User: How does a small helical binder grip a surface where exposed leucines lie among acidic and basic side chains? It has to cover the greasy parts without stranding the charges.

The target is a bacterial PIN domain-containing protein: MGTVRKVVIVFLDANILFSAALGGESFSLLWDLAQQGKIILLSSPYCMIEARRNIERKRPQALSNFEEKLSGVHSVVSRITMNFQSDLNDKDRPVFDDAIAAGVDVLLTGDVRHFGLLRKRSDLPLRVMSLRTFLLHE

The starting minibinder has 63 residues: PRRPFTRKDRRDIRELEELVAELRRMYREAGPDADEDGNAFTPAESRVFSRAYRYLRRYIARQ

Computed backbone of the complex, before any changes:
């Protein structure tokens, strides 16, 4: 019902997926929270394909860890174009649109400069933030 | 299955709470843009986070 604590739905962009495959305690916590049912991790085929390509090119030894972590992420595809006004470029717009259409609470990105002004907007149905902010913000 | 918290568990949880409070204070002081890589903690944050995560992992793994 409306008084039950809501599970936070988190969309992961390609750089988060890439960084998670490299490891680190902050990313381990993020996946631990998902495994405990405290959050739900989503991403899109667009982000997953881009992350996989970067792993294969730059860190092929992390590929098995990438696939393992990816098994904890739900894939979503939107066929609906959302029309929020933004200054996003052609590469970032599909990520933002997929996150909006998926109805997530948070879009996680390590590229906060590309999404910079979106982090400050209060008229969006989701919040854009870094993993650092997600874990440490009150 | 639920088990009662021991004296050690309560002490560990108190320490964890103090570490989390310290992390949040450091975040407030440094700001959301303190590092160019928004996923990276500052060096001070990293040291405290590692200590906090060690407690968290112990309880996650033993629950």
């Amino acid at each position: 019902m409306g008084t039950v604590r809501k599970v936070v739905i988190v969309f992961l962009d390609a750089n988060i997926l890439f960084s998670a495959a490299l490891g680190g305690e902050s990313f381990s916590l993020l996946w631990d929270l998902a495994q405990q049912g405290k959050i739900i991790l989503l991403s899109s085929p667009y982000c997953m394909i881009e992350a996989r390509r970067n792993i294969e090119r730059k860190r092929p030894q992390a590929l098995s860890n990438f696939e393992e972590k990816l098994s904890g992420v739900h894939s979503v595809v939107s066929r609906i174009t959302m029309n929020f006004q933004s200054d996003l470029n052609d590469k970032d717009r599909p990520v933002f649109d997929d996150a909006i259409a998926a109805g997530v609470d948070v879009l996680l990105t390590g590229d906060v400069r590309h999404f910079g002004l979106l982090r400050k907007r209060s008229d969006l149905p989701l919040r854009v933030m870094s993993l650092r902010t997600f874990l440490l913000h009150e | 299955p639920r088990r009662p918290f021991t004296r050690k568990d309560r002490r560990d949880i108190r320490e964890l709470e103090e570490l989390v409070a310290e992390l949040r204070r450091m975040y407030r002081e440094a700001g959301p843009d303190a590092d160019e890589d928004g996923n990276a903690f500052t060096p001070a944050e990293s040291r405290v986070f590692s200590r906090a995560y060690r407690y968290l992992r112990r309880y996650i793994a033993r629950q």

Reply: It needs nonpolar side chains and polar partners close together. Here the binder's first helix lies against target Leu136, a loop runs past target Arg132, and the second helix covers target Leu29, between Glu25 and Asp32. All structures and outcomes here are model predictions, so experiments might show something different. Each mutant is compared with the baseline, the best design so far.

User: Do L23F and E45A together raise, lower or preserve binding?

Reply: They are predicted to lower it sharply, leaving no reliable pose. Leu23 in the first helix rests on target Leu136, while Glu45 in the second touches that leucine and forms a salt bridge with target Arg132. Phenylalanine adds bulk and alanine removes the charge, so either could be responsible.

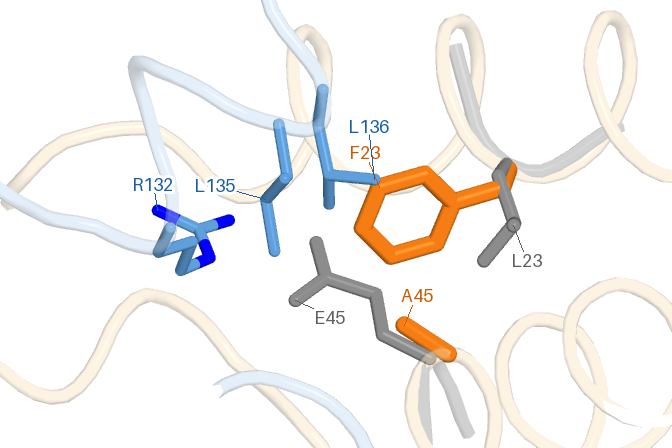
L23F and E45A laid onto the earlier pose near target Arg132 and Leu136, with old side chains gray, new ones orange and target residues blue. These views use one predicted model apiece and draw its polar contacts as dashes; the text goes by what most predictions agree on, which may be fewer bonds.

User: I'm thinking about R24Q, D33S and A40T. Worth it?

Reply: Probably not; predicted binding falls steeply, and the binder's placement becomes uncertain. In the baseline, first-helix Arg24 lies against target Glu138. In the loop, Asp33 pairs with target Arg119 and Ala40 grazes target Arg132. Neutralizing two complementary charges is a plausible cause.

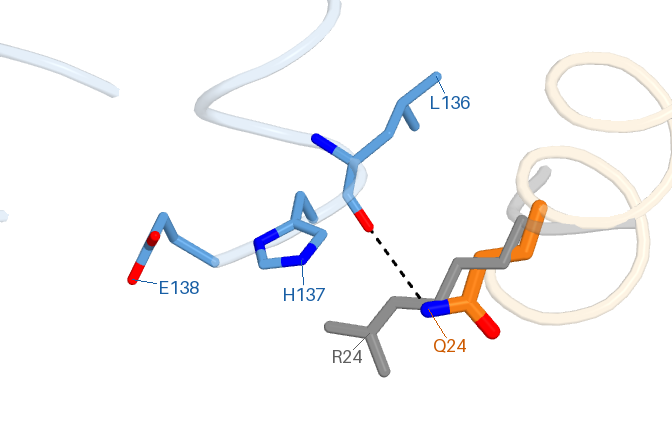
R24Q beside target Leu136, His137 and Glu138.

User: True or false: a mutant with R24H, G38A and F41L would outperform the baseline.

Reply: False, it is predicted to do far worse, with no dependable pose. Besides changing Arg24, it alters two loop residues. Gly38 hydrogen-bonds through its backbone to target Ser130 and Arg132, and Phe41 sits against target Ser26, Arg132 and Leu136. Alanine may restrict the loop, and leucine lacks the ring's broad face.

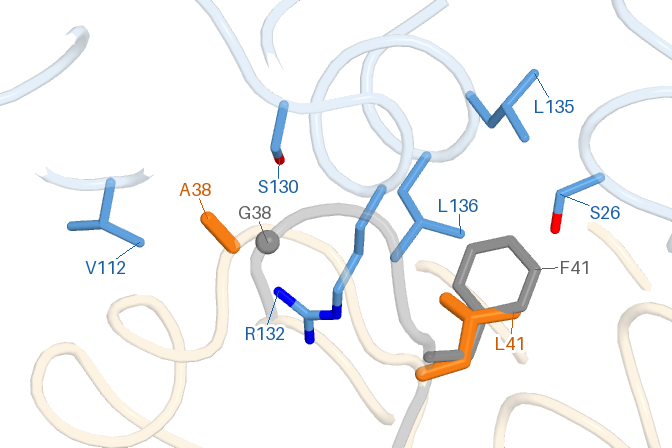
G38A and F41L near target Ser26, Ser130, Arg132 and Leu136.

User: Do G31Y, F41Q and E45I strengthen the binder's hold?

Reply: No, the modelled hold is much weaker, and no convincing complex emerges. The backbone of loop residue Gly31, the Phe41 ring and the Glu45 carboxylate all meet target Arg132. Disturbing all three may dismantle the pocket around that arginine.

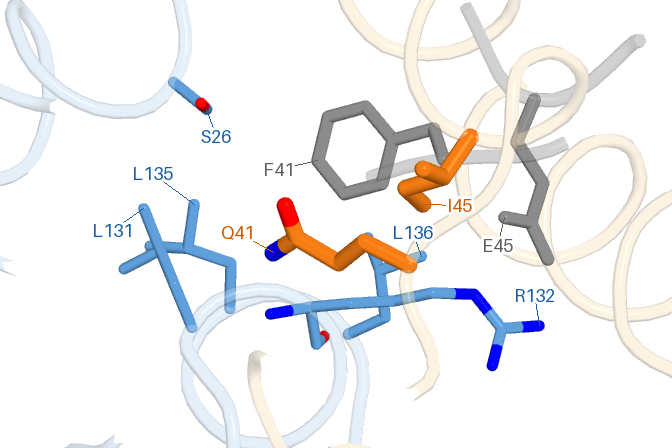
F41Q and E45I laid onto the earlier pose near target Ser26, Arg132 and Leu136.

User: Which way does binding move with G38T, E45W and F49G?

Reply: Far down in the prediction, with no settled pose. The flexible Gly38 and charged Glu45 both go, as does second-helix Phe49, which covers target Glu25, Ser26 and Leu29. Glycine offers no such cover and tends to destabilize helices, though its share of the loss is unknown.

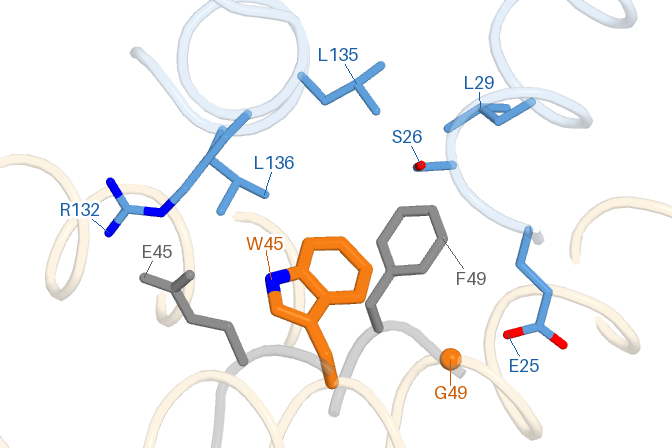
E45W and F49G laid onto the earlier pose near target Glu25, Leu29, Arg132 and Leu136.

User: Would A34D with Y53D be worthwhile?

Reply: Probably not; a large drop in binding is predicted, without a trustworthy pose. Loop residue Ala34 only brushes target Arg132, but second-helix Tyr53 lies across target Glu25, Ser28 and Leu29 and hydrogen-bonds to Asp32. An aspartate there would plausibly be repelled by the target's acids.

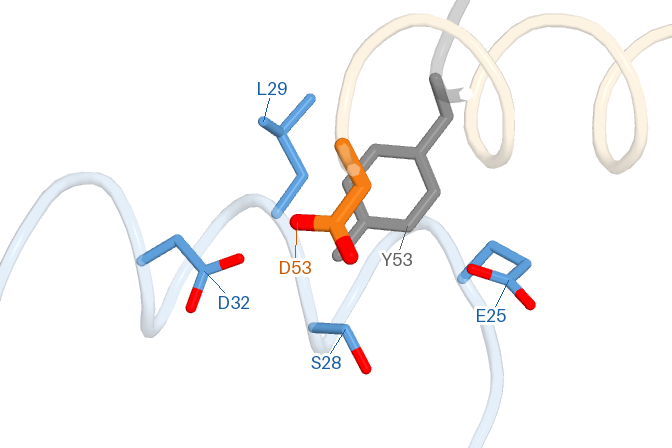
Y53D among target Glu25, Ser28, Leu29 and Asp32.

User: True or false: Y53A alone would beat the baseline.

Reply: False, it is expected to fall far short, again with no clear pose. Alanine adds no charge, so repulsion isn't needed to explain a loss at this position. Removing the tyrosine's packing and hydrogen bond appears to be enough.

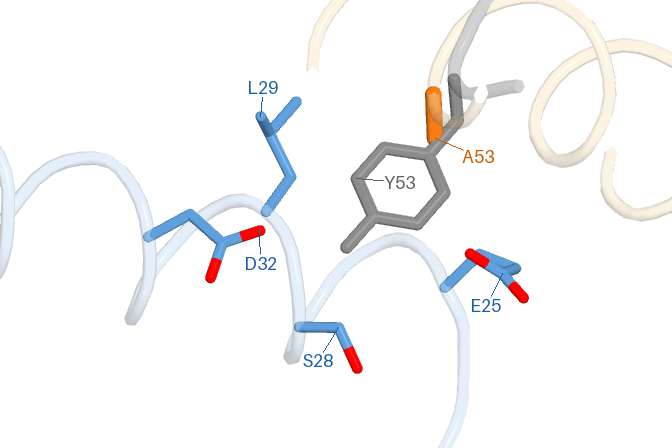
Y53A facing target Glu25, Ser28, Leu29 and Asp32.

User: Does L56V tighten the grip?

Reply: Yes, predicted binding strengthens, and this becomes the baseline. Leu56 in the second helix presses on target Leu29, whereas the shorter valine hardly reaches it. Elsewhere, Phe49 picks up target Leu135 and Gly38 loses its backbone bond to target Arg132. The binder may settle differently, but the contacts don't clearly explain the gain.

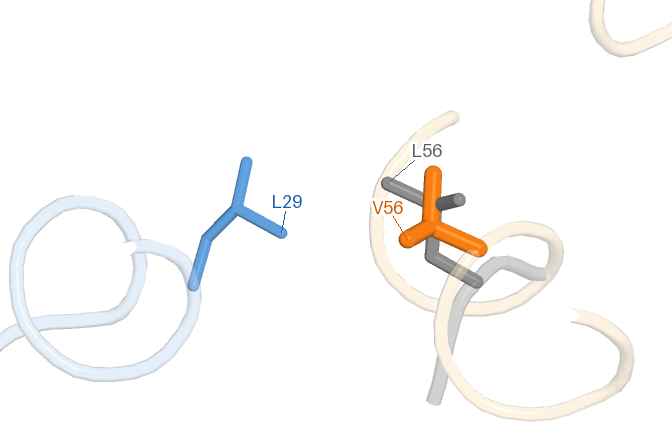
L56V next to target Leu29.

User: What do R24K, E36R and F41Y do to binding?

Reply: They are predicted to weaken it greatly, and no firm pose remains. In this baseline, Arg24 hydrogen-bonds to the backbone of target Glu138, and loop residue Glu36 forms a salt bridge with target Arg113. E36R turns that pair into like charges, although the shorter lysine or the hydroxyl added to Phe41 could also matter.

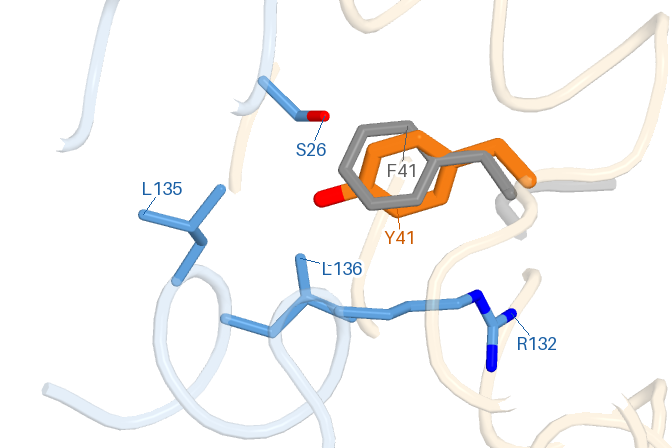
F41Y near target Ser26, Arg132 and Leu136.

User: How about D35E with A40G?

Reply: Probably worth it. A gain in binding is predicted, and both carry forward. Neither loop residue gains a contact: position 35 has no lasting partner, and position 40 still only skims target Arg132. Their neighbours shift instead. Gly38 releases target Gly110 and Ser130, Asn39 trades its hydrogen bond to target Leu131 for bonds to Glu25 and Ser26, and Glu36 settles against target Arg132. Glycine's flexibility might allow this, but neither mutation is tested alone.

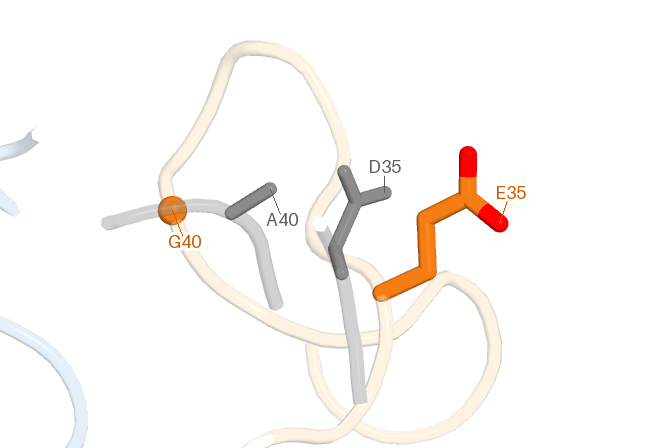
A40G and D35E, with no target residue close enough to be drawn.

User: True or false: E45Y would outdo this baseline.

Reply: False, it is predicted to bind far less well, with no credible pose. Tyrosine cannot replace the salt bridge from Glu45 to target Arg132. Since alanine, isoleucine and tryptophan also appear here in poor mutants, the negative charge probably matters.

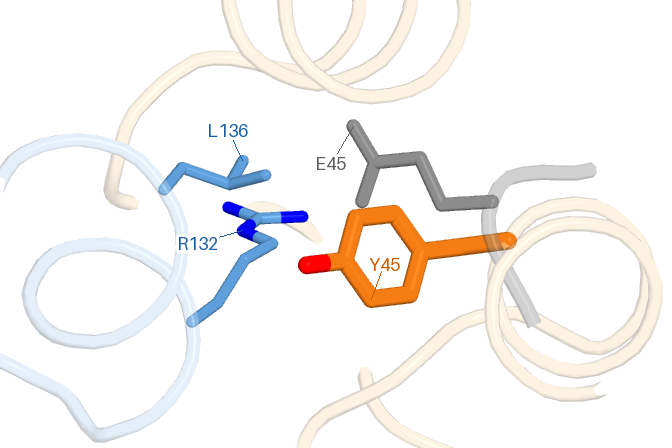
E45Y near target Arg132 and Leu136.

User: Do R24N, P32E and F41W make the binder hold on better?

Reply: No, computed binding is much weaker and the pose is unresolved. Asparagine lacks the reach of Arg24 toward target Glu138. Pro32 only grazes target Arg119, Arg132 and Thr133 but may shape the loop, and tryptophan may crowd the space Phe41 fills. These effects can't be separated.

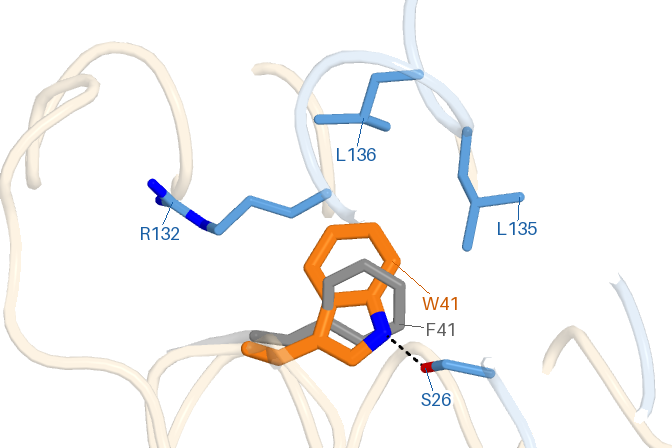
F41W near target Ser26, Arg132 and Leu136.

User: Do Y53W, V56Y and R62S raise, lower or preserve binding?

Reply: They raise it in the prediction, and all three join the baseline. Trp53 keeps the packing on target Glu25, Ser28 and Leu29 but gives up the hydrogen bond to Asp32. Tyr56 reaches much farther than valine, lying against target Leu29 and Asp32 and hydrogen-bonding to Asp32 and Gln36. Near the binder's end, Ser62 bonds to target Asp32 through backbone and side chain, where arginine had no stable contact, and Ile60 lets go of it. The gain may come from covering the leucine while satisfying its polar neighbours.

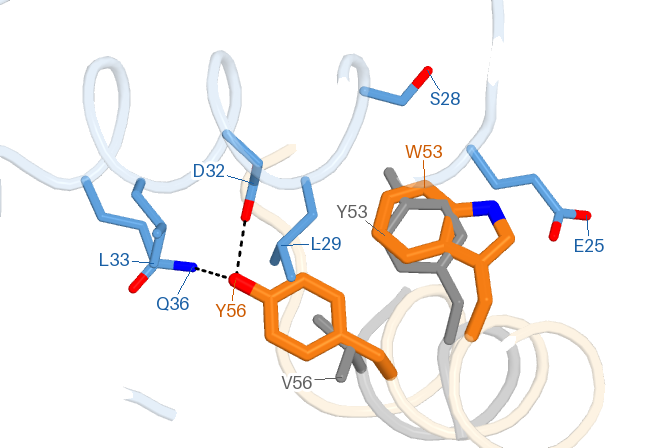
Y53W and V56Y against target Glu25, Ser28, Leu29, Asp32 and Gln36.

User: I'm considering Y56L. Worth it?

Reply: Probably not; binding is predicted to fall. Leucine scarcely meets target Leu29 and cannot hydrogen-bond to Asp32 or Gln36. Ser62 also loses target Asp32, and new packing by Asn39, Glu45 and Ile60 doesn't compensate. This suggests Tyr56 contributes directly and helps position the binder's tail.

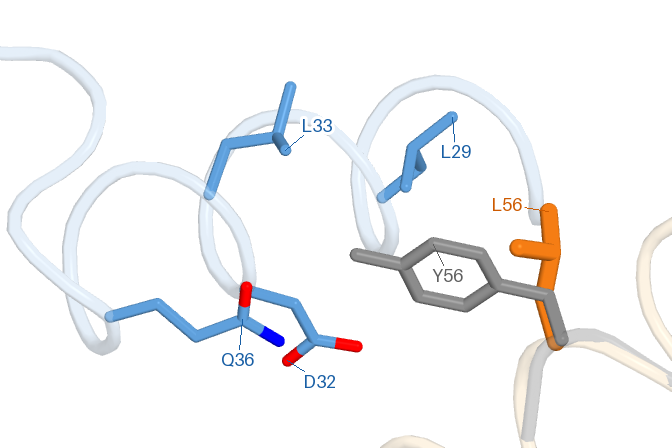
Y56L near target Leu29, Asp32 and Gln36.

User: True or false: Y56F with A61E would surpass the baseline.

Reply: False, it is predicted to be far weaker. Phe56 still covers target Leu29, but the hydrogen bonds from positions 56 and 62 vanish. In the tail, Ala61 lightly touches target Asp32 and Gln36, while Glu61 makes no lasting contact. The missing hydroxyl and a new acid near target Asp32 may both cost something.

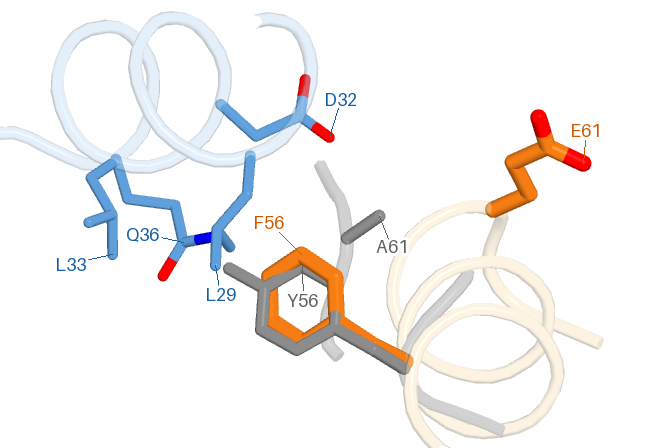
Y56F and A61E near target Leu29, Asp32 and Gln36.

User: Does S50T strengthen the hold?

Reply: No, predicted binding stays roughly where it is, so Ser50 remains. Threonine keeps this second-helix position's hydrogen bond to target Glu25 and adds some packing against it, to no evident benefit.

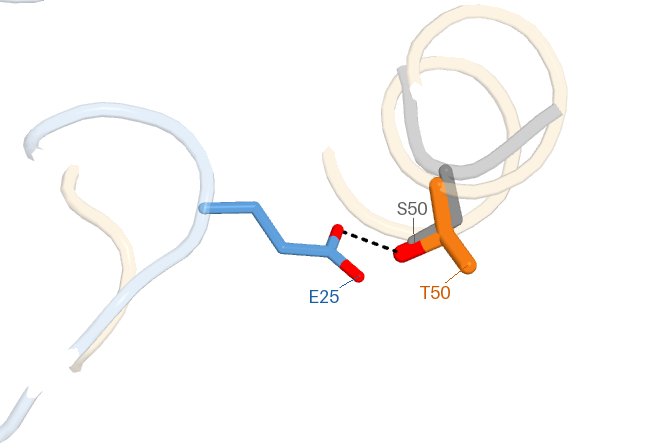
S50T beside target Glu25.

User: What is the effect of Y27V on binding?

Reply: It is predicted to roughly preserve it, and the baseline stands. First-helix Tyr27 touches target Arg132, Thr133, Leu136 and His137 and hydrogen-bonds to Thr133. Valine retains only Arg132 and Leu136. Meanwhile, Arg24 bonds to the backbone of target Leu136 and Phe41 reaches target Leu135, perhaps offsetting the loss.

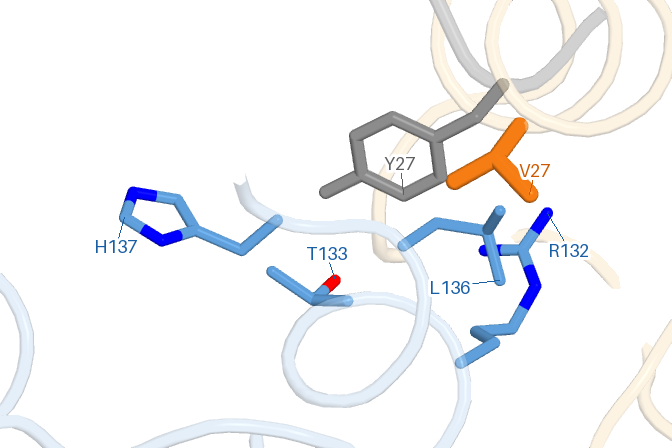
Y27V near target Arg132, Thr133, Leu136 and His137.

User: Is Y27W with Y56Q worth trying?

Reply: Probably not; a steep fall in binding is predicted. Trp27 keeps target Thr133, Leu136 and His137 but loses Arg132 and the hydrogen bond. Gln56 hardly touches target Leu29 and, though polar, makes none of tyrosine's hydrogen bonds. Ser62 again releases target Asp32. Position 56 is a likely contributor given Y56L, but tryptophan may share the blame.

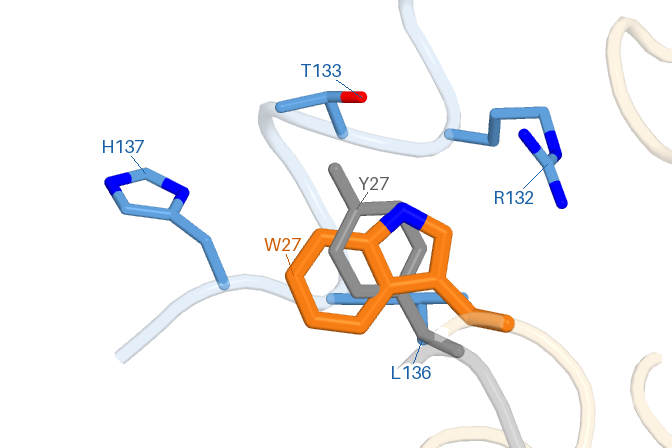
Y27W near target Arg132, Thr133, Leu136 and His137.

User: Which design comes out best overall?

Reply: The one carrying D35E, A40G, Y53W, L56Y and R62S. It is predicted to bind far better than the start, with a confidently modelled interface.

Its sequence is: PRRPFTRKDRRDIRELEELVAELRRMYREAGPDAEEDGNGFTPAESRVFSRAWRYYRRYIASQ

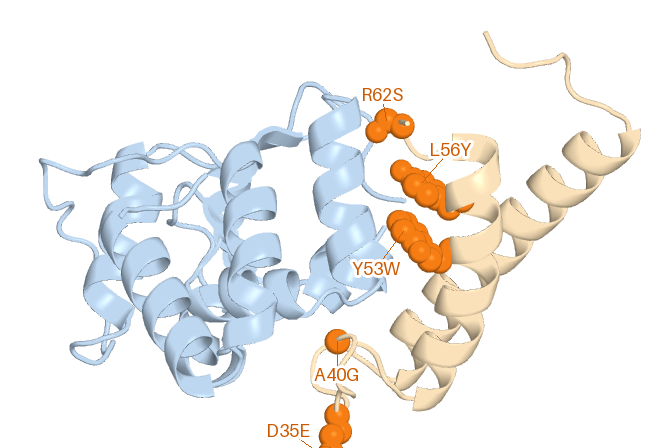
The whole final complex, with the target pale blue, the binder pale orange and side chains that differ from the start as orange spheres.

User: So what does this target want from a binder?

Reply: The predictions favor aromatic cover around target Leu29, from Phe49, a large ring at 53 and tyrosine at 56. Tyr56 also bonds to target Asp32 and Gln36, with Ser62 supporting it at Asp32. Position 50 accepts serine or threonine as a partner for target Glu25.

At target Arg132, they favor an acid at binder position 45 and a loop that lets Asn39 reach target Glu25 and Ser26. Leu23, Phe41 and position 27, where valine does about as well as tyrosine, cover target Leu136. Arg24 and Arg28 face target Glu138, and Asp33 pairs with target Arg119. The case for keeping Leu23, Arg24, Asp33, Phe41 and Phe49 is less certain, because they only change alongside other residues.

The clearest things to avoid, by these predictions, are stripping the ring from 53, removing the charge at 45, and replacing Tyr56 with a side chain that cannot both cover the target's leucine and reach its polar neighbours.